# Nanobody side chains at the surface of FlbT

The target is FlbT, a repressor of flagellar biosynthesis from Alphaproteobacteria. The site combines a helical face, which includes an exposed tyrosine, with a neighbouring patch of strands and several acidic side chains.

Target sequence: MGLKFRLKPGERLAINGAVVRNPADRVLEIEVMNSAALLHEKDVMQPEQADNFMRRIYLYVQLMLLEPENRLAHGEAFEKMHALARHEAEMKSDGPSLALYEAVADLVRREDYFPALRQIQAVIGRPGFSRPPEN

Starting nanobody: QVQLQESGGGLVQSGGSLRLSCAASRNISSMISMGWYRQAPGNQRELVASILIFGPTLYVDSVKGRFTISRDIAENTVYLQMNSLNPEDTAVYYCKGLLLPGIIRQSYWGKGTQVTVSS

A model of the two together, with the target as the first chain:
């Protein structure tokens, strides 16, 4: 059905590529009544933050949400990066990362992009609590 | 604001080669992607090749094996090496760059360079 979002004053949300901002001085509740590609600004990873394979996978998955017109190209880039990430985890005998990468790939194949990002966030946290370069 | 300027287009015989350049006014190392698109008369603009941040390259099937996209970060330039050209490659070629400042996507386009392949 719908997703409910709370936007603090000044917070921004991407909806199918459009960006909306709460201009009020109080929290707004927004309910999205149908399927949409949604990303809160605190969930956006900037390129400068993507300094390992897990974060680079995050960045490519978020691009499938933020630039759906090039989703196939981003999907190809994701698969290449995913293979490298799996190989590194295998060489390190890192079972938890291997399990995470498999769960993320399954979700991406089902086009469940935000749930895939949430899986990665369980390990790295939300990117928006890092210092974004333009904000 | 990013300005993109293409060069290297021209007239070439079928089977020939051209190298297109796209010079950027800002550091390209932070671009999410840079790519080449083309538009023939009467057609929509279509992707030709793209290079994404961290290196992956992508090509439309019709140019695989003939075209190579690359970049030189020190020169802030993206290249398209076009080999084995045929008349169907005739088009205006455009450079595109994509940035993600904060949550807002920003795309920048060059003005285009004409490539004409004669039989």
């Amino acid at each position: 059905m719908g997703l409910k979002f709370r936007l603090k004053p000044g917070e921004r949300l991407a909806i199918n590529g459009a960006v909306v901002r709460n201009p009020a001085d109080r929290v707004l509740e927004i309910e999205v009544m149908n399927s949409a590609a949604l990303l809160h600004e605190k969930d956006v990873m900037q390129p400068e933050q993507a300094d390992n394979f897990m974060r680079r996978i995050y960045l490519y998955v978020q691009l499938m949400l933020l630039e759906p017109e090039n989703r196939l190209a981003h999907g190809e880039a994701f698969e290449k990066m995913h293979a490298l990430a799996r190989h590194e985890a295998e060489m390190k005998s890192d079972g938890p990362s291997l399990a995470l990468y498999e769960a993320v790939a399954d979700l991406v194949r089902r086009e469940d992009y935000f749930p895939a990002l949430r899986q990665i966030q369980a390990v790295i946290g939300r990117p928006g609590f890092s210092r974004p370069p333009e904000n | 604001q990013v300005q993109l300027q293409e060069s290297g287009g021209g007239l070439v015989q079928s089977g020939g080669s051209l190298r297109l350049s796209c010079a950027a006014s800002r550091n390209i190392s932070s671009m999410i992607s840079m790519g080449w698109y083309r538009q023939a008369p009467g057609n929509q603009r279509e992707l030709v090749a793209s290079i994404l941040i961290f290196g992956p390259t992508l090509y439309v099937d019709s140019v695989k094996g003939r075209f190579t996209i690359s970049r030189d970060i020190a020169e802030n330039t993206v290249y398209l090496q076009m080999n084995s050209l045929n008349p169907e490659d005739t088009a205006v070629y455009y450079c595109k760059g994509l940035l993600l400042p904060g949550i807002i996507r920003q795309s920048y386009w060059g003005k285009g360079t004409q490539v004409t392949v004669s039989s």

All structures and outcomes here come from computation, and none from experiment. Numbering is sequential along each chain, without antibody conventions, and every mutation is in the nanobody.

In the starting model, CDR1 and CDR2 lie against the target's helices around Pro47, Leu59 and Tyr60. CDR3 runs past the target's Leu66 and Glu67 to the strands carrying Arg12 and Val19. This design is the first running best, and each variant is built on the running best and compared with it.

## The CDR2 rim and the flank of CDR3

On this prediction, Pro56→Ser with Leu58→Asn would make binding about the same. Ser56 keeps the proline's contact with the target's Ala77 but loses Tyr60, while Asn58 stays on Ala73 and lets go of Glu76. Polar side chains seem acceptable along this rim, though they bring no advantage, and neither is kept.

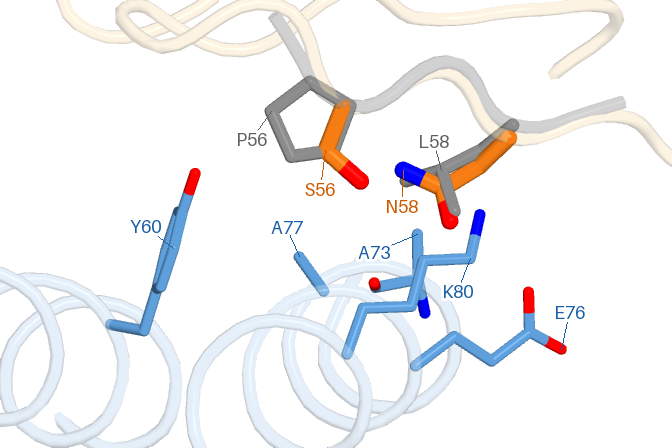
Pro56→Ser and Leu58→Asn near the target's Tyr60, Ala73 and Ala77, with old side chains gray, new ones orange and target residues blue. In every panel, a dashed line is a polar contact in that particular model; only those that persist from model to model count as bonds in the text.

Scoring of Leu98→Phe with Leu100→Arg places the pair far below the running best. Leu98 originally rests on the target's Glu67, while Leu100 packs against Leu66 and makes a backbone hydrogen bond to Gln46. The variant cannot be placed reliably, so its contacts are unknown. A charge against Leu66 or a bulky ring beside Glu67 could be responsible, but the two cannot be separated.

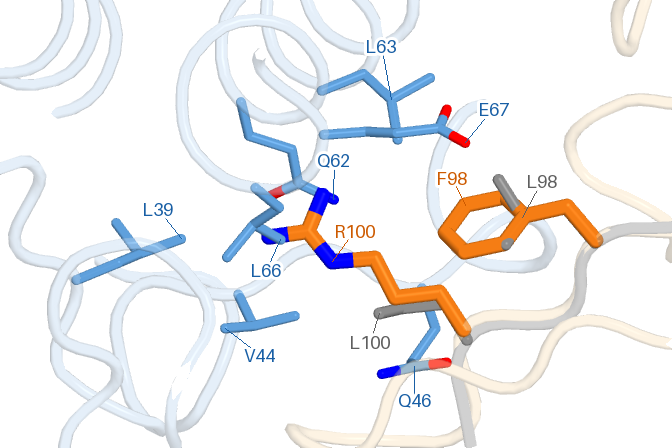
Leu98→Phe and Leu100→Arg, laid onto the earlier design's pose, near the target's Gln46, Leu66 and Glu67.

## CDR2 against the helical face

Binding after Ile53→Pro and Gln106→Glu is predicted to improve. Ile53 packs only on the target's Pro47, whereas Pro53 also reaches Leu59 and forms a backbone hydrogen bond to Tyr60. The gain comes even though the nanobody's Phe54 loses its packing on Tyr60 and Gly102 its hydrogen bond to Gln46. Position 106 has no lasting contact in either form, so I suspect the proline, whose ring may hold the loop in a suitable shape. Both mutations pass into the running best.

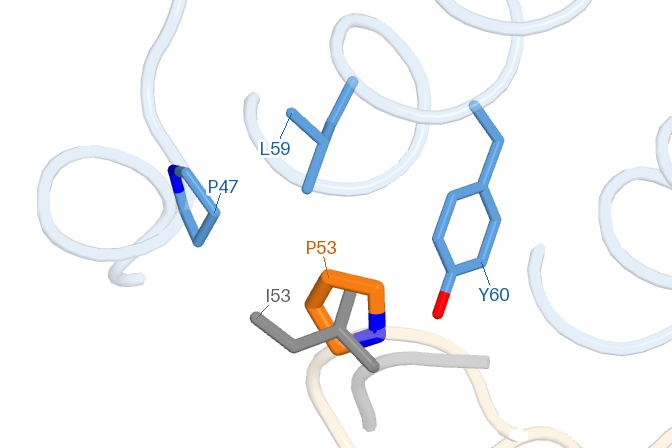
Ile53→Pro beside the target's Pro47, Leu59 and Tyr60.

Phe54→Leu with Arg105→Lys would leave predicted binding much as it is. Leu54 keeps the target's Arg56 but gives up Ala50. Lys105 preserves the arginine's salt bridge to Glu69 and its hydrogen bond to the Leu66 backbone, without packing on Leu66. Elsewhere, the nanobody's Pro53 gains the target's Leu63 and its Pro56 loses Tyr60. Each mutation conserves the chemistry of its position, which may explain the tie, and the running best stands.

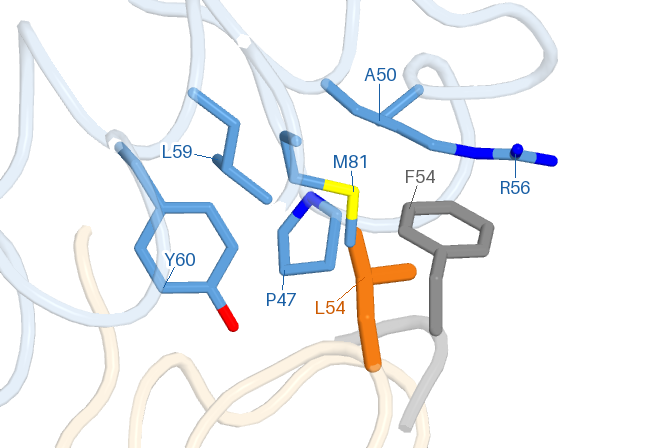
Phe54→Leu near the target's Ala50, Arg56 and Leu59.

Pro53→Leu with Tyr59→Asp ranks below the running best. The contacts do not explain this: Leu53 retains the packing on the target's Pro47 and Leu59 and the bond to Tyr60, and the nanobody's position 59 makes no regular contact before or after. A looser loop or the added negative charge might be the cost.

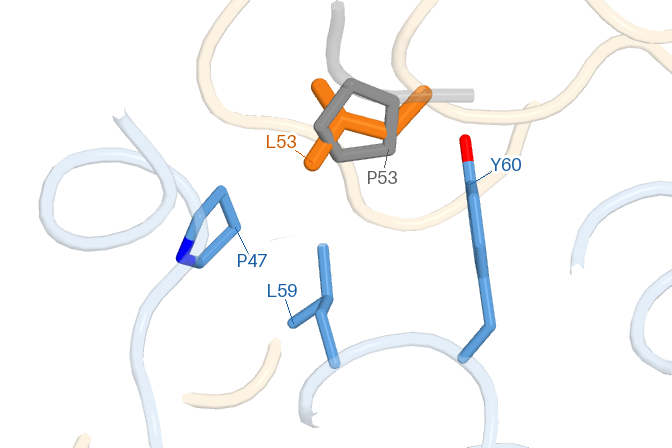
Pro53→Leu beside the target's Pro47, Leu59 and Tyr60.

## The polar edges of the site

Modelled binding after Ser33→Thr and Gly102→Arg remains comparable. Ser33 only grazes the target's Glu67, and Thr33 adds just a faint touch of His74. Gly102 is similarly marginal, but Arg102 forms a salt bridge with the target's Glu41 and hydrogen bonds involving Gly10 and Arg12. It also packs against Arg12, bringing like charges together, which may cancel the benefit. Neither mutation is kept.

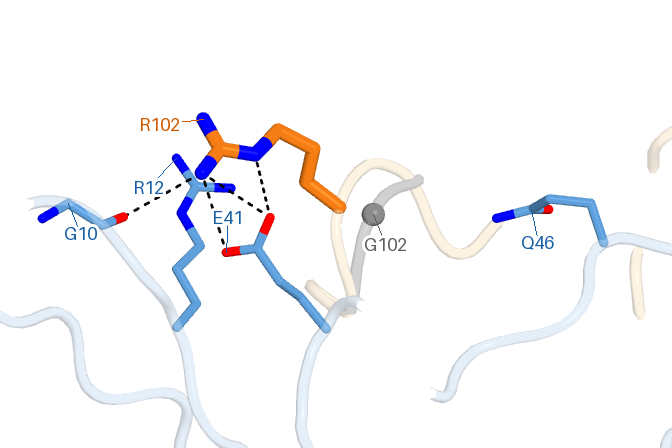
Gly102→Arg near the target's Gly10, Arg12 and Glu41.

On this prediction, Leu58→Arg with Tyr59→Thr would make little difference to binding. Arg58 packs on the target's Ala73 as the leucine does, with no salt bridge to nearby Glu76, and Thr59 is as uninvolved as the tyrosine. Position 58 again appears tolerant, and the running best is unchanged.

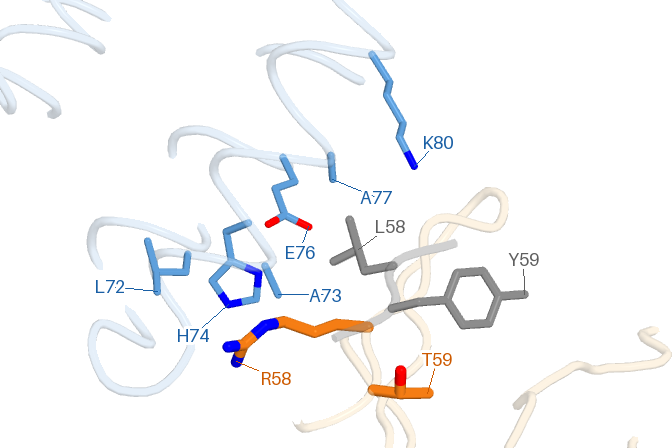
Leu58→Arg and Tyr59→Thr near the target's Ala73, Glu76 and Ala77.

Scoring puts Leu98→Lys with Pro101→Arg above the running best. By now Leu98 only brushes the target's Glu67, and Lys98 turns that into a salt bridge, a natural use of a position facing a carboxylate. Position 101 just skims the target's Arg12 as either residue, so the lysine is the likelier contributor. The nanobody's Pro53 loses the target's Pro47 and its Pro56 loses Tyr60, without erasing the gain. Both mutations are carried forward.

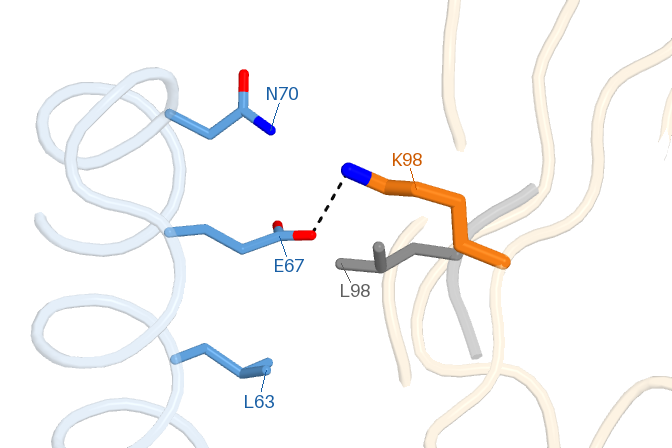
Leu98→Lys near the target's Leu63, Glu67 and Asn70.

With Met31→Phe and Arg105→Pro, binding is expected to improve. Phe31, like the methionine, makes only glancing contact with the target's Pro47. Pro105 keeps the packing on Glu67 but gives up the arginine's salt bridges to Glu67 and Glu69, so the contacts offer no explanation. Perhaps proline steadies CDR3 while Lys98 supplies the charge that Glu67 needs. The pair joins the running best.

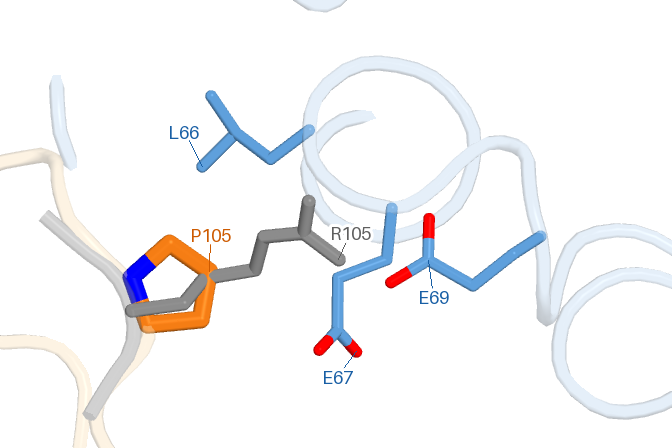
Arg105→Pro near the target's Leu66, Glu67 and Glu69.

## The CDR3 tip on the strands

Gly102→Lys with Ile103→Tyr would make predicted binding much weaker. Ile103 nestles among the target's Arg12, Leu13, Ala14, Val19, Leu39, Glu41, Val44 and Leu66. Tyr103 gains a hydrogen bond to the Arg12 backbone but loses all the leucines, suggesting that a flat ring with a polar tip fits this recess poorly. Lys102 reaches the target's Glu134, yet sits against Arg12 without the Glu41 salt bridge that arginine made there. Both changes could hurt.

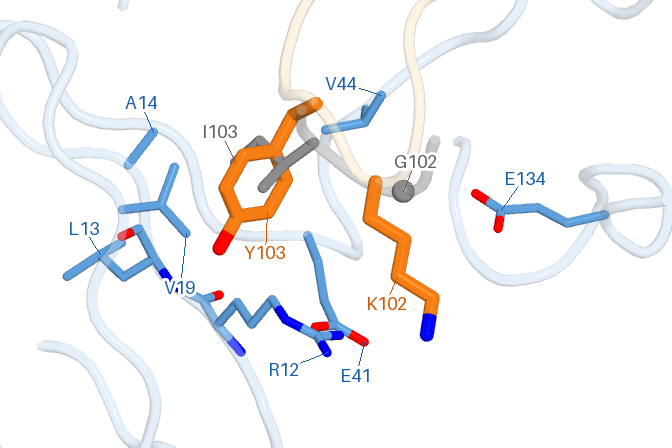
Gly102→Lys and Ile103→Tyr among the target's Arg12, Leu13, Val19, Glu41 and Glu134.

## Packing around the target's Tyr60

Pro53→Phe with Leu58→Val scores far below the running best. Phe53 keeps the target's Leu59 and the hydrogen bond to Tyr60, but trades packing on Tyr60 for Pro47 and Ala50. Val58 hardly reaches Ala73. The nanobody's Pro56 also loses the target's Met81, and Ile103 loses Leu39. These scattered losses suggest that the larger ring shifts the whole nanobody, although the shorter valine may share the blame.

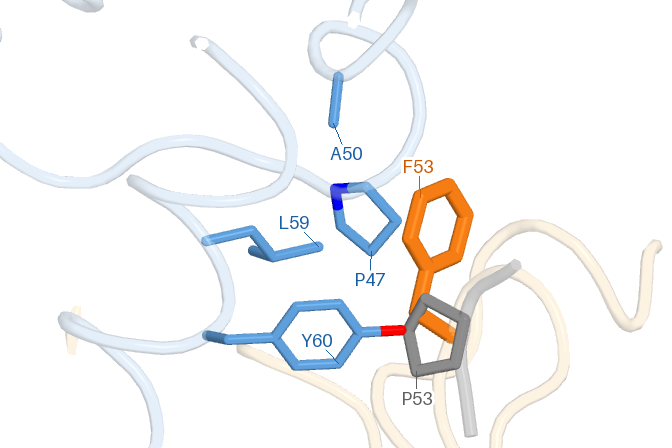
Pro53→Phe among the target's Pro47, Ala50, Leu59 and Tyr60.

Computed binding deteriorates after Leu52→Lys and Ile104→Phe. Leu52 spans the target's Tyr60 and His74, whereas Lys52 keeps Tyr60 and exchanges His74 for Ala73, with no salt bridge to repay its charge. Phe104 packs on the target's Val19 just as isoleucine does. The nanobody's Pro53, Pro56 and Ile103 lose Leu59, Met81 and Leu39 respectively, which points to poorer seating across the interface.

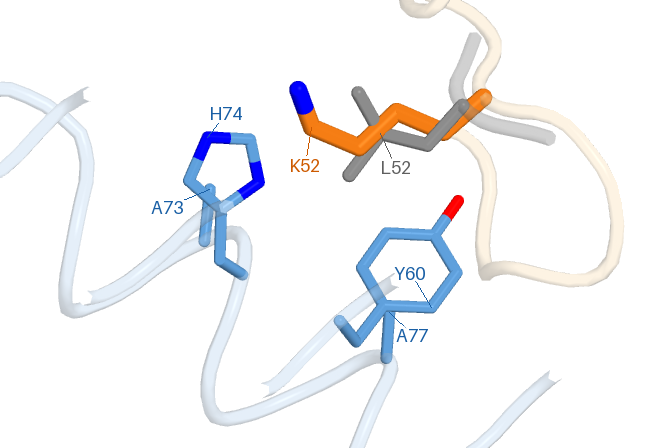
Leu52→Lys near the target's Tyr60, Ala73 and His74.

On this prediction, Phe31→Tyr with Pro53→Met would weaken binding greatly. Tyr31 loses even the light touch on the target's Pro47. Met53 packs on Pro47 alone, abandoning Leu59 and Tyr60, hydrogen bond included. The nanobody's Phe54 regains Tyr60 and Gly102 its bond to Gln46, but Leu100 loses its own bond to Gln46, Ile32 leaves Pro47 and Pro56 leaves Met81. This partly resembles the arrangement with Ile53, consistent with proline helping to set the pose.

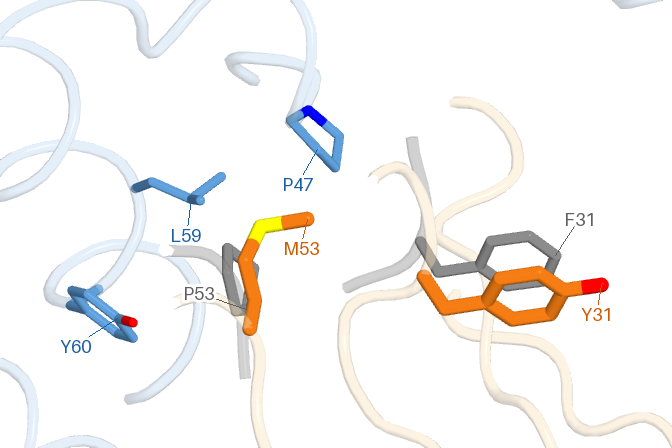
Pro53→Met and Phe31→Tyr near the target's Pro47, Leu59 and Tyr60.

Scoring of Ile32→Leu with Leu52→Arg places the variant far beneath the running best. Leu32 retains the isoleucine's contacts with the target's Pro47 and Leu63. Arg52 keeps Tyr60 but loses His74, and the nanobody's Ile103 again slips off Leu39. A long, charged side chain at 52 is the more obvious suspect, though the altered branching at 32 is never tested alone.

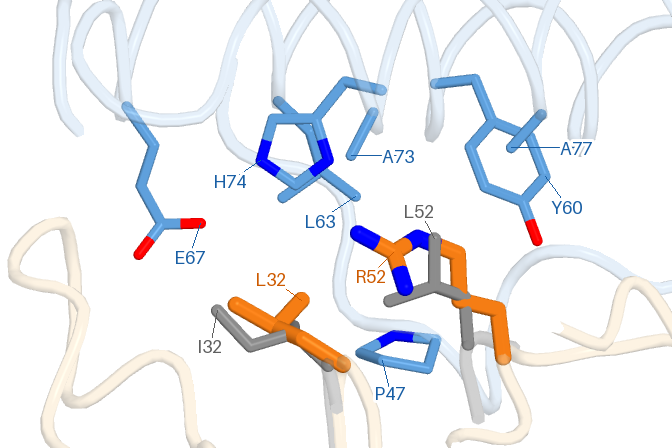
Leu52→Arg and Ile32→Leu near the target's Pro47, Tyr60, Leu63 and His74.

Binding after Leu52→Val and Ile104→Leu is predicted to decline. Val52 touches the target's Tyr60 but not His74, while Leu104 stays on Val19. The nanobody's Pro53 loses the target's Leu59, and its Pro56 picks up Lys80. Since valine is uncharged, charge alone cannot account for the results at 52. Every replacement there loses His74, so leucine's reach and shape probably matter.

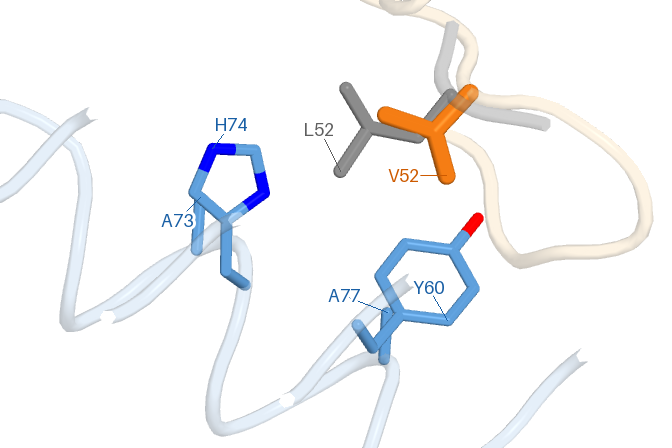
Leu52→Val near the target's Tyr60 and His74.

## The assembled interface

The best design overall carries Met31→Phe, Ile53→Pro, Leu98→Lys, Pro101→Arg, Arg105→Pro and Gln106→Glu. Its predicted binding is far better than that of the starting nanobody, and its interface is modelled with confidence.

Final nanobody: QVQLQESGGGLVQSGGSLRLSCAASRNISSFISMGWYRQAPGNQRELVASILPFGPTLYVDSVKGRFTISRDIAENTVYLQMNSLNPEDTAVYYCKGKLLRGIIPESYWGKGTQVTVSS

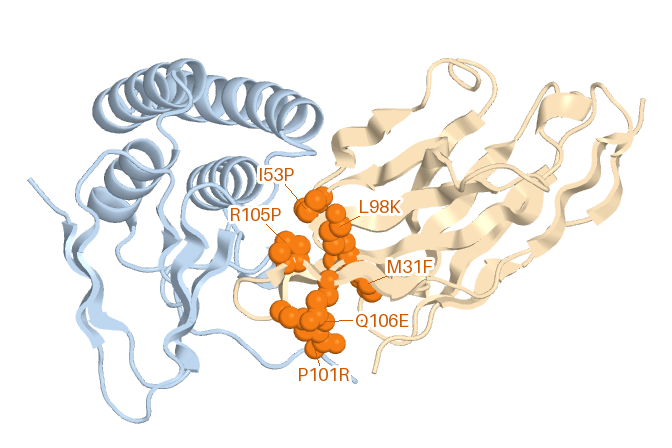
The final complex, with the target pale blue, the nanobody pale orange and the side chains that differ from the start as orange spheres.

On the helical face, the predictions favor compact nonpolar side chains: the nanobody's Leu52 between the target's Tyr60 and His74, Pro53 on Leu59 and Tyr60 with its backbone hydrogen bond, and Ile32 on Pro47 and Leu63. In CDR3 they favor Ile103 in the recess by the strands, Ile104 on Val19, and Leu100 against Val44 and Leu66 with its backbone bonded to Gln46. The target's Glu67 is best served by a positive charge from Lys98, with Pro105 packed alongside.

The nanobody's rim is more forgiving, accepting leucine at 54, serine at 56, and asparagine or arginine at 58. The predictions discourage larger side chains in place of Pro53, charged or shorter ones at 52, tyrosine at 103, and phenylalanine at 98 combined with arginine at 100. Because the mutations come in pairs, these preferences are inferences, best supported at 52 and 53, where several replacements point the same way.